Single substitutions in a minibinder against a bacterial putative pyridoxamine 5'-phosphate oxidase domain protein

The starting design is a 73-residue minibinder that meets its target, a bacterial protein containing a putative pyridoxamine 5'-phosphate oxidase domain, through two helices and a loop.

Target sequence: MSEANPLYLPPTEISRIDIPHEICLYLNGEDLVAKNVALRLSTVDSDGWPHAALLSAGEILVLPDGRIRFIIFPSSGTAANIARDGRSTLTMPLDRGMCEIRMRMRKLGESKAAGVALAIFEGQIQCIHKHLSRYADVECGLTFSLHEPEVVLARWYRQIAVLRNMPSS

Starting binder sequence: SLRLPGVSEAEARALAEELIEEYVDDPELNDIDLIFFVIDKIMEKNGLIPSTSLIDALYDWVNEVLEEWRAAN

Modelled complex:
């Protein structure tokens, strides 16, 4: 058996297809008022650099069957990156560490139902890793507060309904 | 079937079919957009307060009406 550096823990693959239950509950489209932790979606830009975006529980939905969907402004760099190269990772805190979900994304369509034109993507999960440190715990994620929560939440509820109902083909 | 307090399913269906007939060929509205347009009109007419469960139920029902309309037309 090879020995690991005592201070370094390599990421552990925890699944190839099943999103952890805690994350499924967070991204279930419910109780959006209370869900103020941002998730990072990383994509590949035209120069090959990792590109980061912050998304909320109003913009990401894990369906009951485990599929994961994203609703994104079509004019964003993230949407352009996915159209060019669908490789992406979603990261968030999990159990004192970080969960990393690697996906290949594809566009399902667009909708104006949330009051603005938005693009809908579905991720095909490639693998899921958990990152831990021997000497530190992740205590919280990136949190946010909304400037106009009633306005934003109304849009997010429509976004979740679009994500739930967009046809796969 | 549509089971919402204070909402006549027959009247909601008539409204949905009228709007579908008028807008199904509108190039600015895909089916999702059309379904939500119909949902909005049903909620306006009946004074309904939006919620996740209400919108989900209306979506399923209006989508069925649209599918039936397309099969008949």
């Amino acid at each position: 058996m090879s020995e690991a550096n005592p201070l370094y823990l390599p990421p552990t693959e925890i699944s190839r297809i099943d999103i952890p239950h805690e994350i499924c509950l967070y991204l279930n489209g419910e109780d959006l008022v209370a869900k103020n932790v941002a998730l990072r979606l990383s994509t590949v830009d035209s120069d090959g650099w990792p590109h980061a975006a912050l998304l909320s529980a109003g913009e990401i939905l894990v369906l009951p069957d485990g599929r994961i969907r994203f609703i994104i402004f079509p004019s964003s760099g993230t949407a352009a990156n996915i159209a060019r190269d669908g490789r992406s990772t979603l990261t968030m805190p999990l159990d004192r560490g970080m969960c990393e979900i690697r996906m290949r994304m594809r566009k399902l369509g667009e909708s104006k139902a949330a009051g603005v034109a938005l693009a809908i993507f579905e991720g095909q999960i490639q693998c899921i890793h958990k990152h831990l440190s021997r000497y530190a715990d992740v205590e919280c994620g990136l949190t946010f507060s909304l400037h106009e929560p009633e306005v934003v939440l109304a849009r997010w509820y429509r976004q979740i309904a679009v994500l739930r109902n967009m046809p796969s083909s | 079937s549509l089971r919402l307090p204070g909402v006549s399913e027959a009247e909601a269906r008539a409204l949905a079919e009228e709007l579908i007939e008028e807008y199904v060929d509108d190039p600015e509205l895909n089916d999702i957009d059309l379904i939500f347009f119909v949902i909005d009109k049903i909620m306006e007419k009946n004074g309904l307060i939006p919620s996740t469960s209400l919108i989900d139920a209306l979506y399923d029902w209006v989508n069925e009406v649209l599918e039936e309309w397309r099969a008949a037309n």

The binder's loop residues E28 and N30, with D33 of helix 2, make polar contacts along target residues E110 to K112. Also from helix 2, I32 rests on the target's M166 and P167, F36 lies against A113, A161 and V162, and D40 pairs with R158. From helix 3, D56 and Y59 meet the target's R164 and N165.

All structures and outcomes here are computed, and none has been tested by experiment. Each step makes one substitution in the baseline, the best design up to that point.

Step 1. T52F puts an aromatic ring in helix 3, where the threonine only grazes the target's E30, Y157 and R164. Relative to the baseline, it is predicted to be detrimental to binding. The variant has no reliable modelled pose, perhaps because the ring needs more room than the site offers. The starting design remains the baseline.

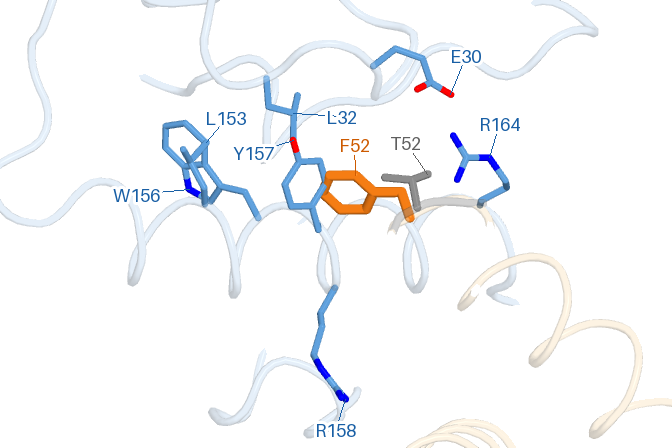
T52F overlaid on the baseline pose near target E30, Y157 and R164, with the old side chain in gray, the new one in orange and target residues in blue. Each close-up shows one of several predicted models, with close polar atoms joined by dashes; the discussion ignores those that don't recur across predictions.

Step 2. D33Q replaces a helix 2 aspartate that hydrogen bonds to the target's S111 and to the backbone of K112, against which it also rests. Carrying it, the binder is expected to interact more weakly than the baseline does. Its placement becomes uncertain. Glutamine is longer and uncharged, and probably cannot reproduce the aspartate's close hydrogen bonding. D33 stays.

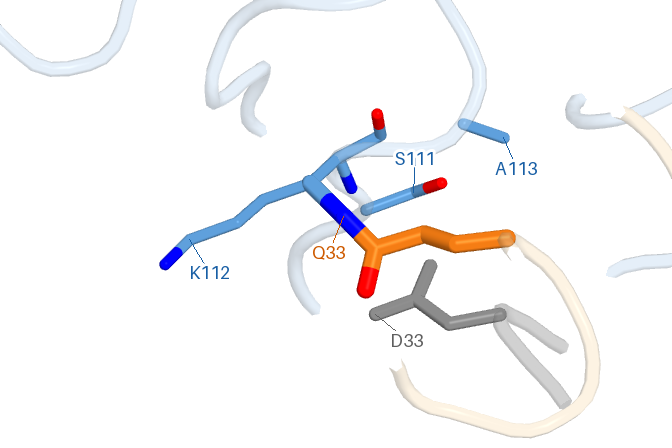
D33Q beside target S111, K112 and A113.

Step 3. D60E lengthens an acidic side chain in helix 3 that just brushes the target's N165. With this substitution, predicted binding stays about level. The glutamate finds no steady partner, although the binder's F36 gains contact with target R158. Position 60 seems too peripheral for the extra length to matter, and the baseline is unchanged.

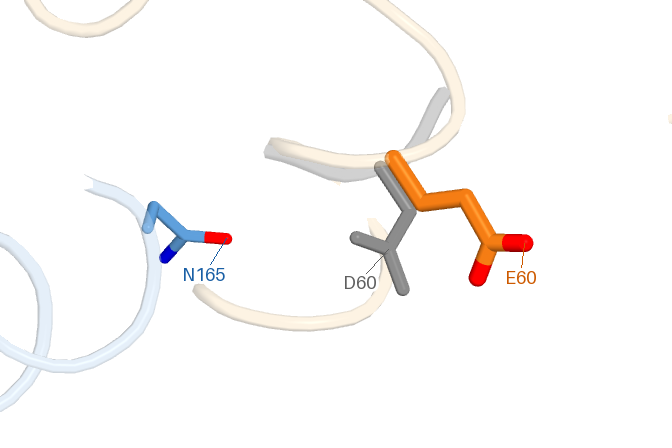
D60E beside target N165.

Step 4. I32E introduces a charge where the isoleucine sits against the target's M166 and P167. It leaves the design a weaker predicted binder, with no dependable pose. A carboxylate on this nonpolar patch would probably give up water without gaining a partner. The substitution is dropped.

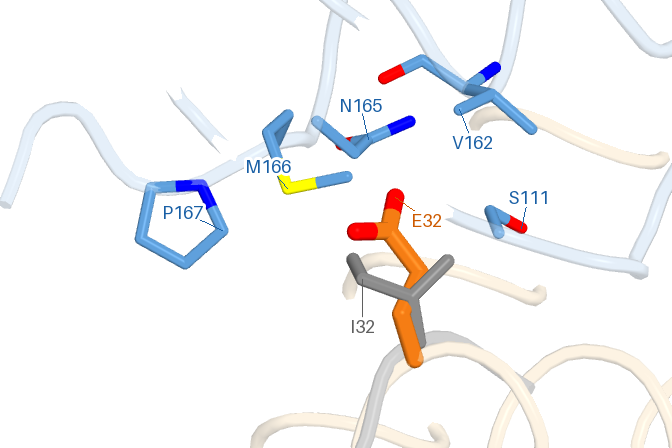
I32E overlaid on the baseline pose near target M166 and P167.

Step 5. E28A shortens a loop glutamate that holds the target's K112 through both a salt bridge and a backbone hydrogen bond. The prediction is that this is roughly neutral for binding. The backbone bond survives and the salt bridge goes, suggesting that the ion pair contributes little, as is common for those exposed to water. The baseline keeps E28.

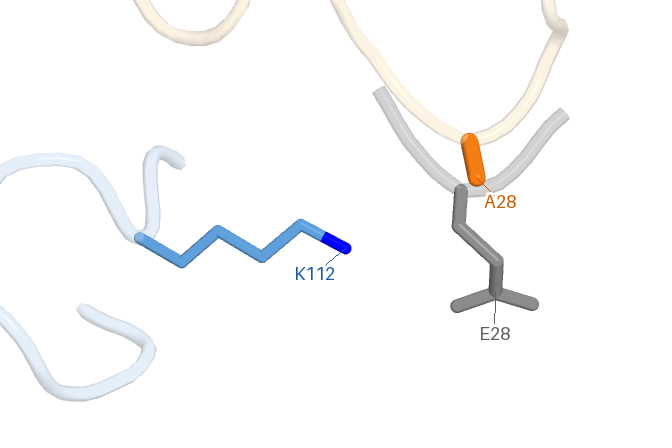
E28A beside target K112.

Step 6. F36Y adds a hydroxyl to the helix 2 ring that lies on the target's A113, A161 and V162. The modelled interaction is weaker than that of the baseline, and the variant cannot be placed with confidence. This nonpolar surface may offer neither space nor a hydrogen-bonding partner for the hydroxyl. Tyrosine is not adopted.

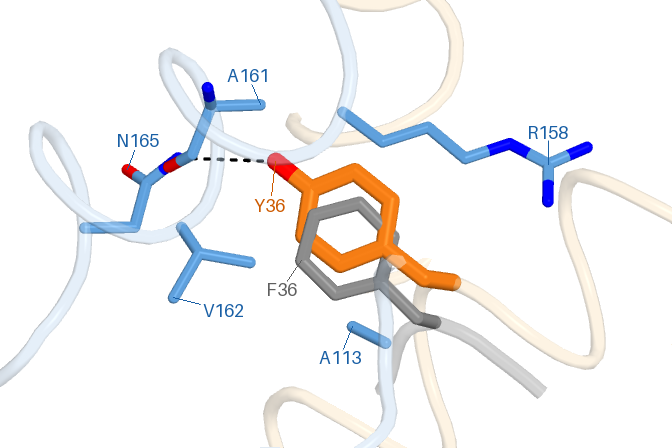
F36Y among target A113, R158, A161 and V162.

Step 7. I32V removes one carbon from the side chain resting on the target's M166 and P167. Predicted binding goes up. Valine keeps both contacts, while the binder's D33 now also presses against target S111, and its F36 reaches R158. The smaller side chain may let helix 2 settle more closely while still covering the patch. This variant becomes the baseline.

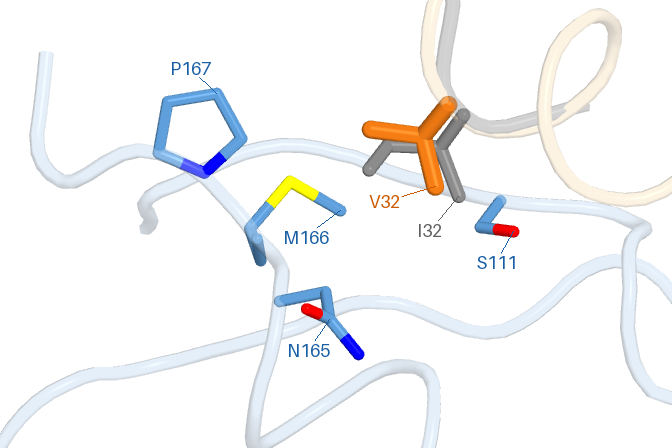
I32V beside target S111, M166 and P167.

Step 8. T52F is made in the V32 background, where the threonine lightly touches the target's E30 and R164. It leaves the design a much weaker predicted binder. As in step 1, no trustworthy pose emerges, which supports the inference that this position is short of room. T52 is retained.

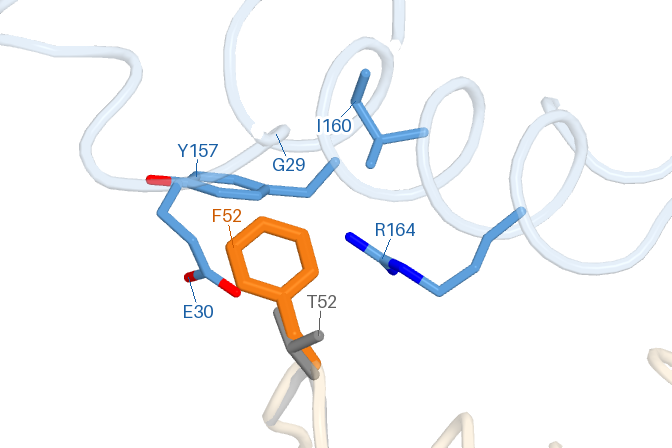
T52F overlaid on the baseline pose near target G29, E30, Y157 and R164.

Step 9. D33Q is also made in this background, in which the aspartate both hydrogen bonds to and rests against the target's S111 and K112. It is predicted to be severely detrimental to binding, and the pose is again unresolved. Losses in both backgrounds suggest that the site depends on aspartate's short reach, its charge, or both. D33 is retained.

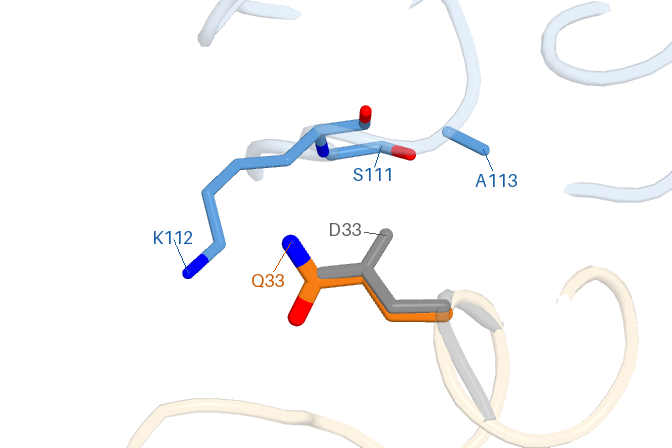
D33Q overlaid on the baseline pose near target S111, K112 and A113.

Step 10. V32A cuts the side chain on the target's M166 and P167 down to a methyl group. The resulting interaction is computed to be far weaker than the baseline's, with no well-defined placement. Alanine is probably too small to cover the patch. Together with steps 4 and 7, this points to a nonpolar residue of intermediate size, and V32 stays.

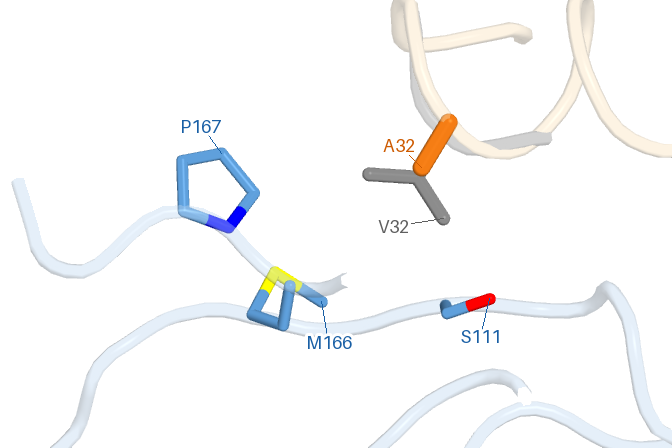
V32A overlaid on the baseline pose near target S111, M166 and P167.

Step 11. D56R reverses the charge of a helix 3 residue that forms a salt bridge with the target's R164 and a hydrogen bond with N165. Predicted binding goes down. The arginine pairs with target E30 but lies close to the likewise positive R164. Elsewhere, the binder's E28 loses its bonds to target K112, and its F36 leaves V162. Repulsion and a shifted fit plausibly outweigh the new salt bridge, and the baseline keeps D56.

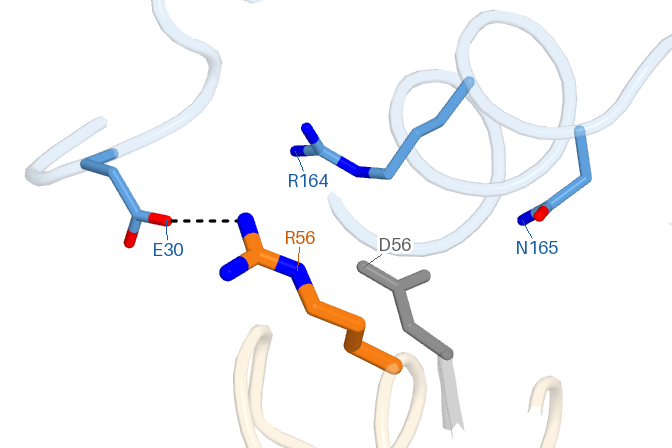
D56R among target E30, R164 and N165.

Step 12. Y59T exchanges the helix 3 ring lying against the target's N165 for a short polar side chain. It leaves the design a far poorer binder in the prediction, without a credible pose. Threonine probably cannot supply the reach or broad surface of tyrosine, although the ring may also support the binder's own fold. Y59 stays.

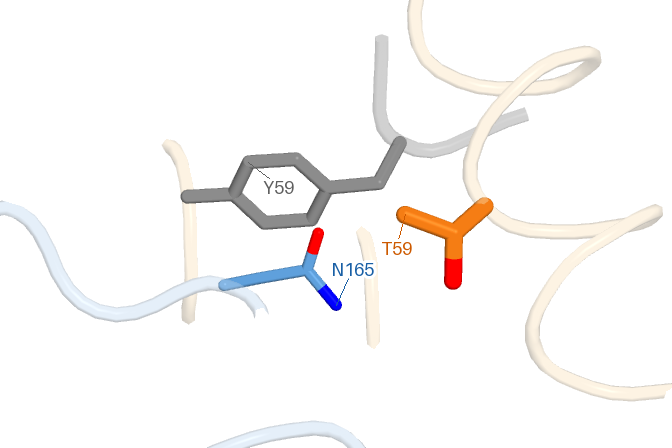
Y59T beside target N165.

Step 13. F36I puts a branched aliphatic side chain in place of the ring touching the target's A113, R158, A161 and V162. Relative to the baseline, it is predicted to benefit binding. Isoleucine keeps all of these contacts except R158, and the interface rearranges. The binder's V32 trades target M166 for V162, its P50 meets Y157, and its T52 hydrogen bonds to the backbone of G29. The backbone bond from binder E28 to target K112 is lost, as is the hydrogen bond from binder D56 to target N165. A more compact side chain may allow both helices to seat better. The baseline now carries V32 and I36.

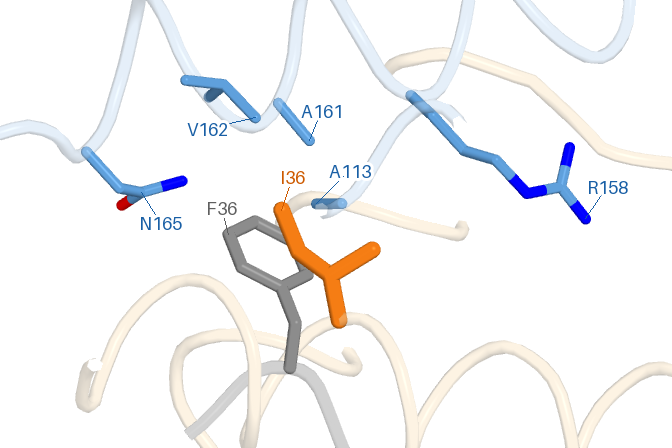
F36I among target A113, R158, A161 and V162.

Step 14. I55K places a positive charge in helix 3, where the isoleucine in this baseline rests on the target's Y157. Carrying it, the binder is expected to interact far more weakly, and no convincing pose is found. Lysine probably sacrifices nonpolar packing while bringing its charge near target R158. It is not carried forward.

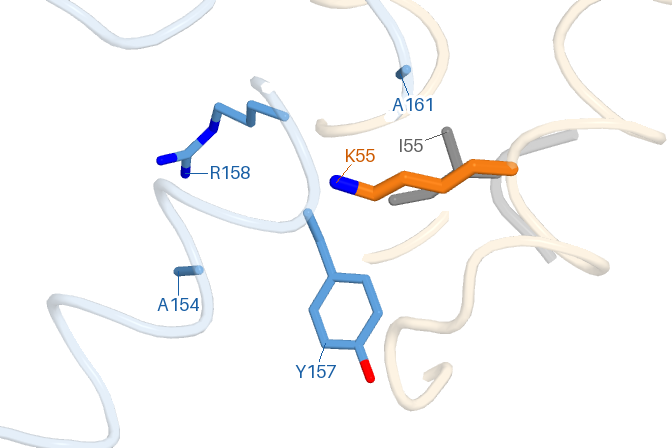
I55K near target A154, Y157, R158 and A161.

Step 15. I55Y replaces the same isoleucine, in contact with target Y157, with an aromatic residue. Predicted binding rises. The tyrosine extends across the target's Y157, R158 and A161, and the binder's I36 gains contact with R158. The broader, uncharged surface appears to suit this helical face, enough to offset the binder's D56 now lying near the like-charged target E30. Y55 joins the baseline.

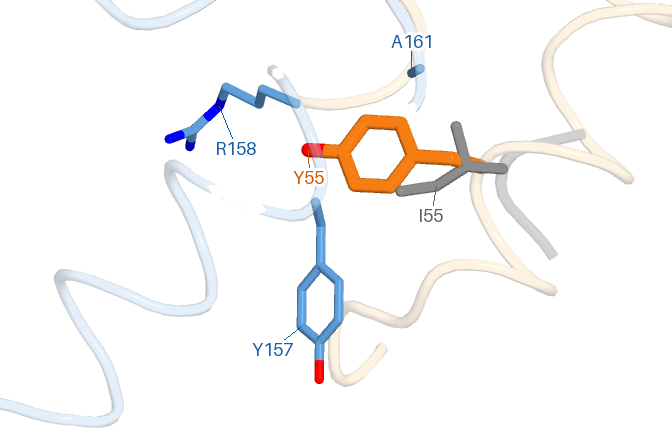
I55Y against target Y157, R158 and A161.

Step 16. E28L makes a nonpolar residue of the loop glutamate, which at this point has only its salt bridge to the target's K112. It leaves the design an about equally good predicted binder. Leucine merely skims K112, in agreement with step 5 that the ion pair seems dispensable. The baseline is unchanged.

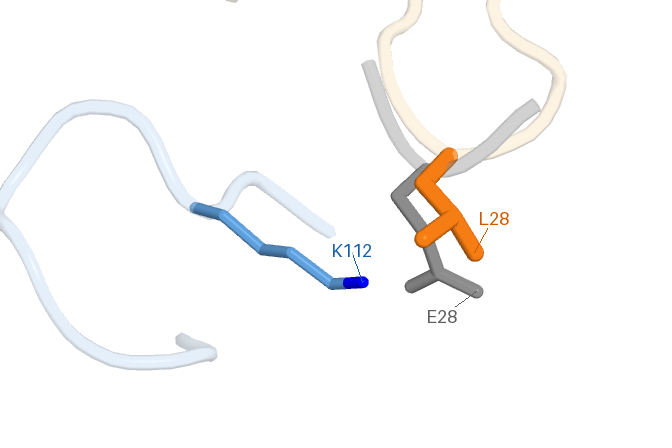
E28L beside target K112.

Step 17. I36L moves the branch point of the side chain that contacts the target's A113, R158, A161 and V162. It is predicted to be detrimental to binding. Leucine keeps the nonpolar contacts but loses R158. That loss may not be the whole explanation, since step 13 improved while giving up the same contact. Because the two residues are isomers, shape is the likely difference. I36 stays.

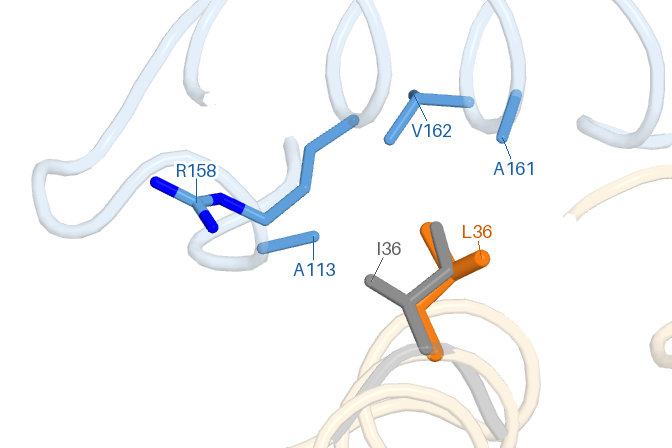
I36L among target A113, R158, A161 and V162.

The best design overall is that of step 15, carrying I32V, F36I and I55Y. Its modelled interface is confident, and it is predicted to bind far better than the starting design.

Final binder sequence: SLRLPGVSEAEARALAEELIEEYVDDPELNDVDLIIFVIDKIMEKNGLIPSTSLYDALYDWVNEVLEEWRAAN

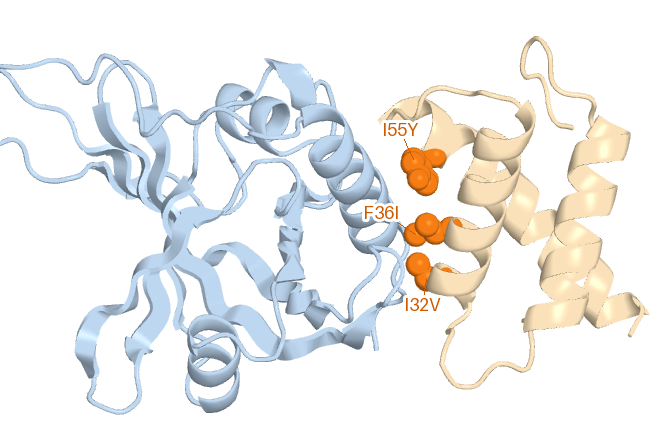
The final complex, with the target in pale blue, the binder in pale orange and the side chains that differ from the start as orange spheres.

Against this target, the predictions favor closely fitted, uncharged side chains along the helix running from Y157 to N165. At binder position 36, facing the target's A113, A161 and V162, isoleucine is preferred to phenylalanine or leucine, and tyrosine is disfavored. At position 32, which ends up against target V162, valine does best, while alanine appears too small and glutamate too polar. Aromatic bulk is favored in helix 3, with tyrosine at 55 over the target's Y157, R158 and A161, and tyrosine at 59 against N165.

Around this core, the predictions favor aspartate at binder position 33 for hydrogen bonds to the target's S111 to A113 segment, aspartate at 56 opposite R164, and the small threonine at 52 beside G29 and E30. The binder's N30, D40 and P50 also make contacts but were not varied, while positions 28 and 60 tolerate the substitutions tried. The changes to avoid are glutamine at 33, a ring at 52, a shortened side chain at 59, and positive charge at 55 or 56, near the target's arginines.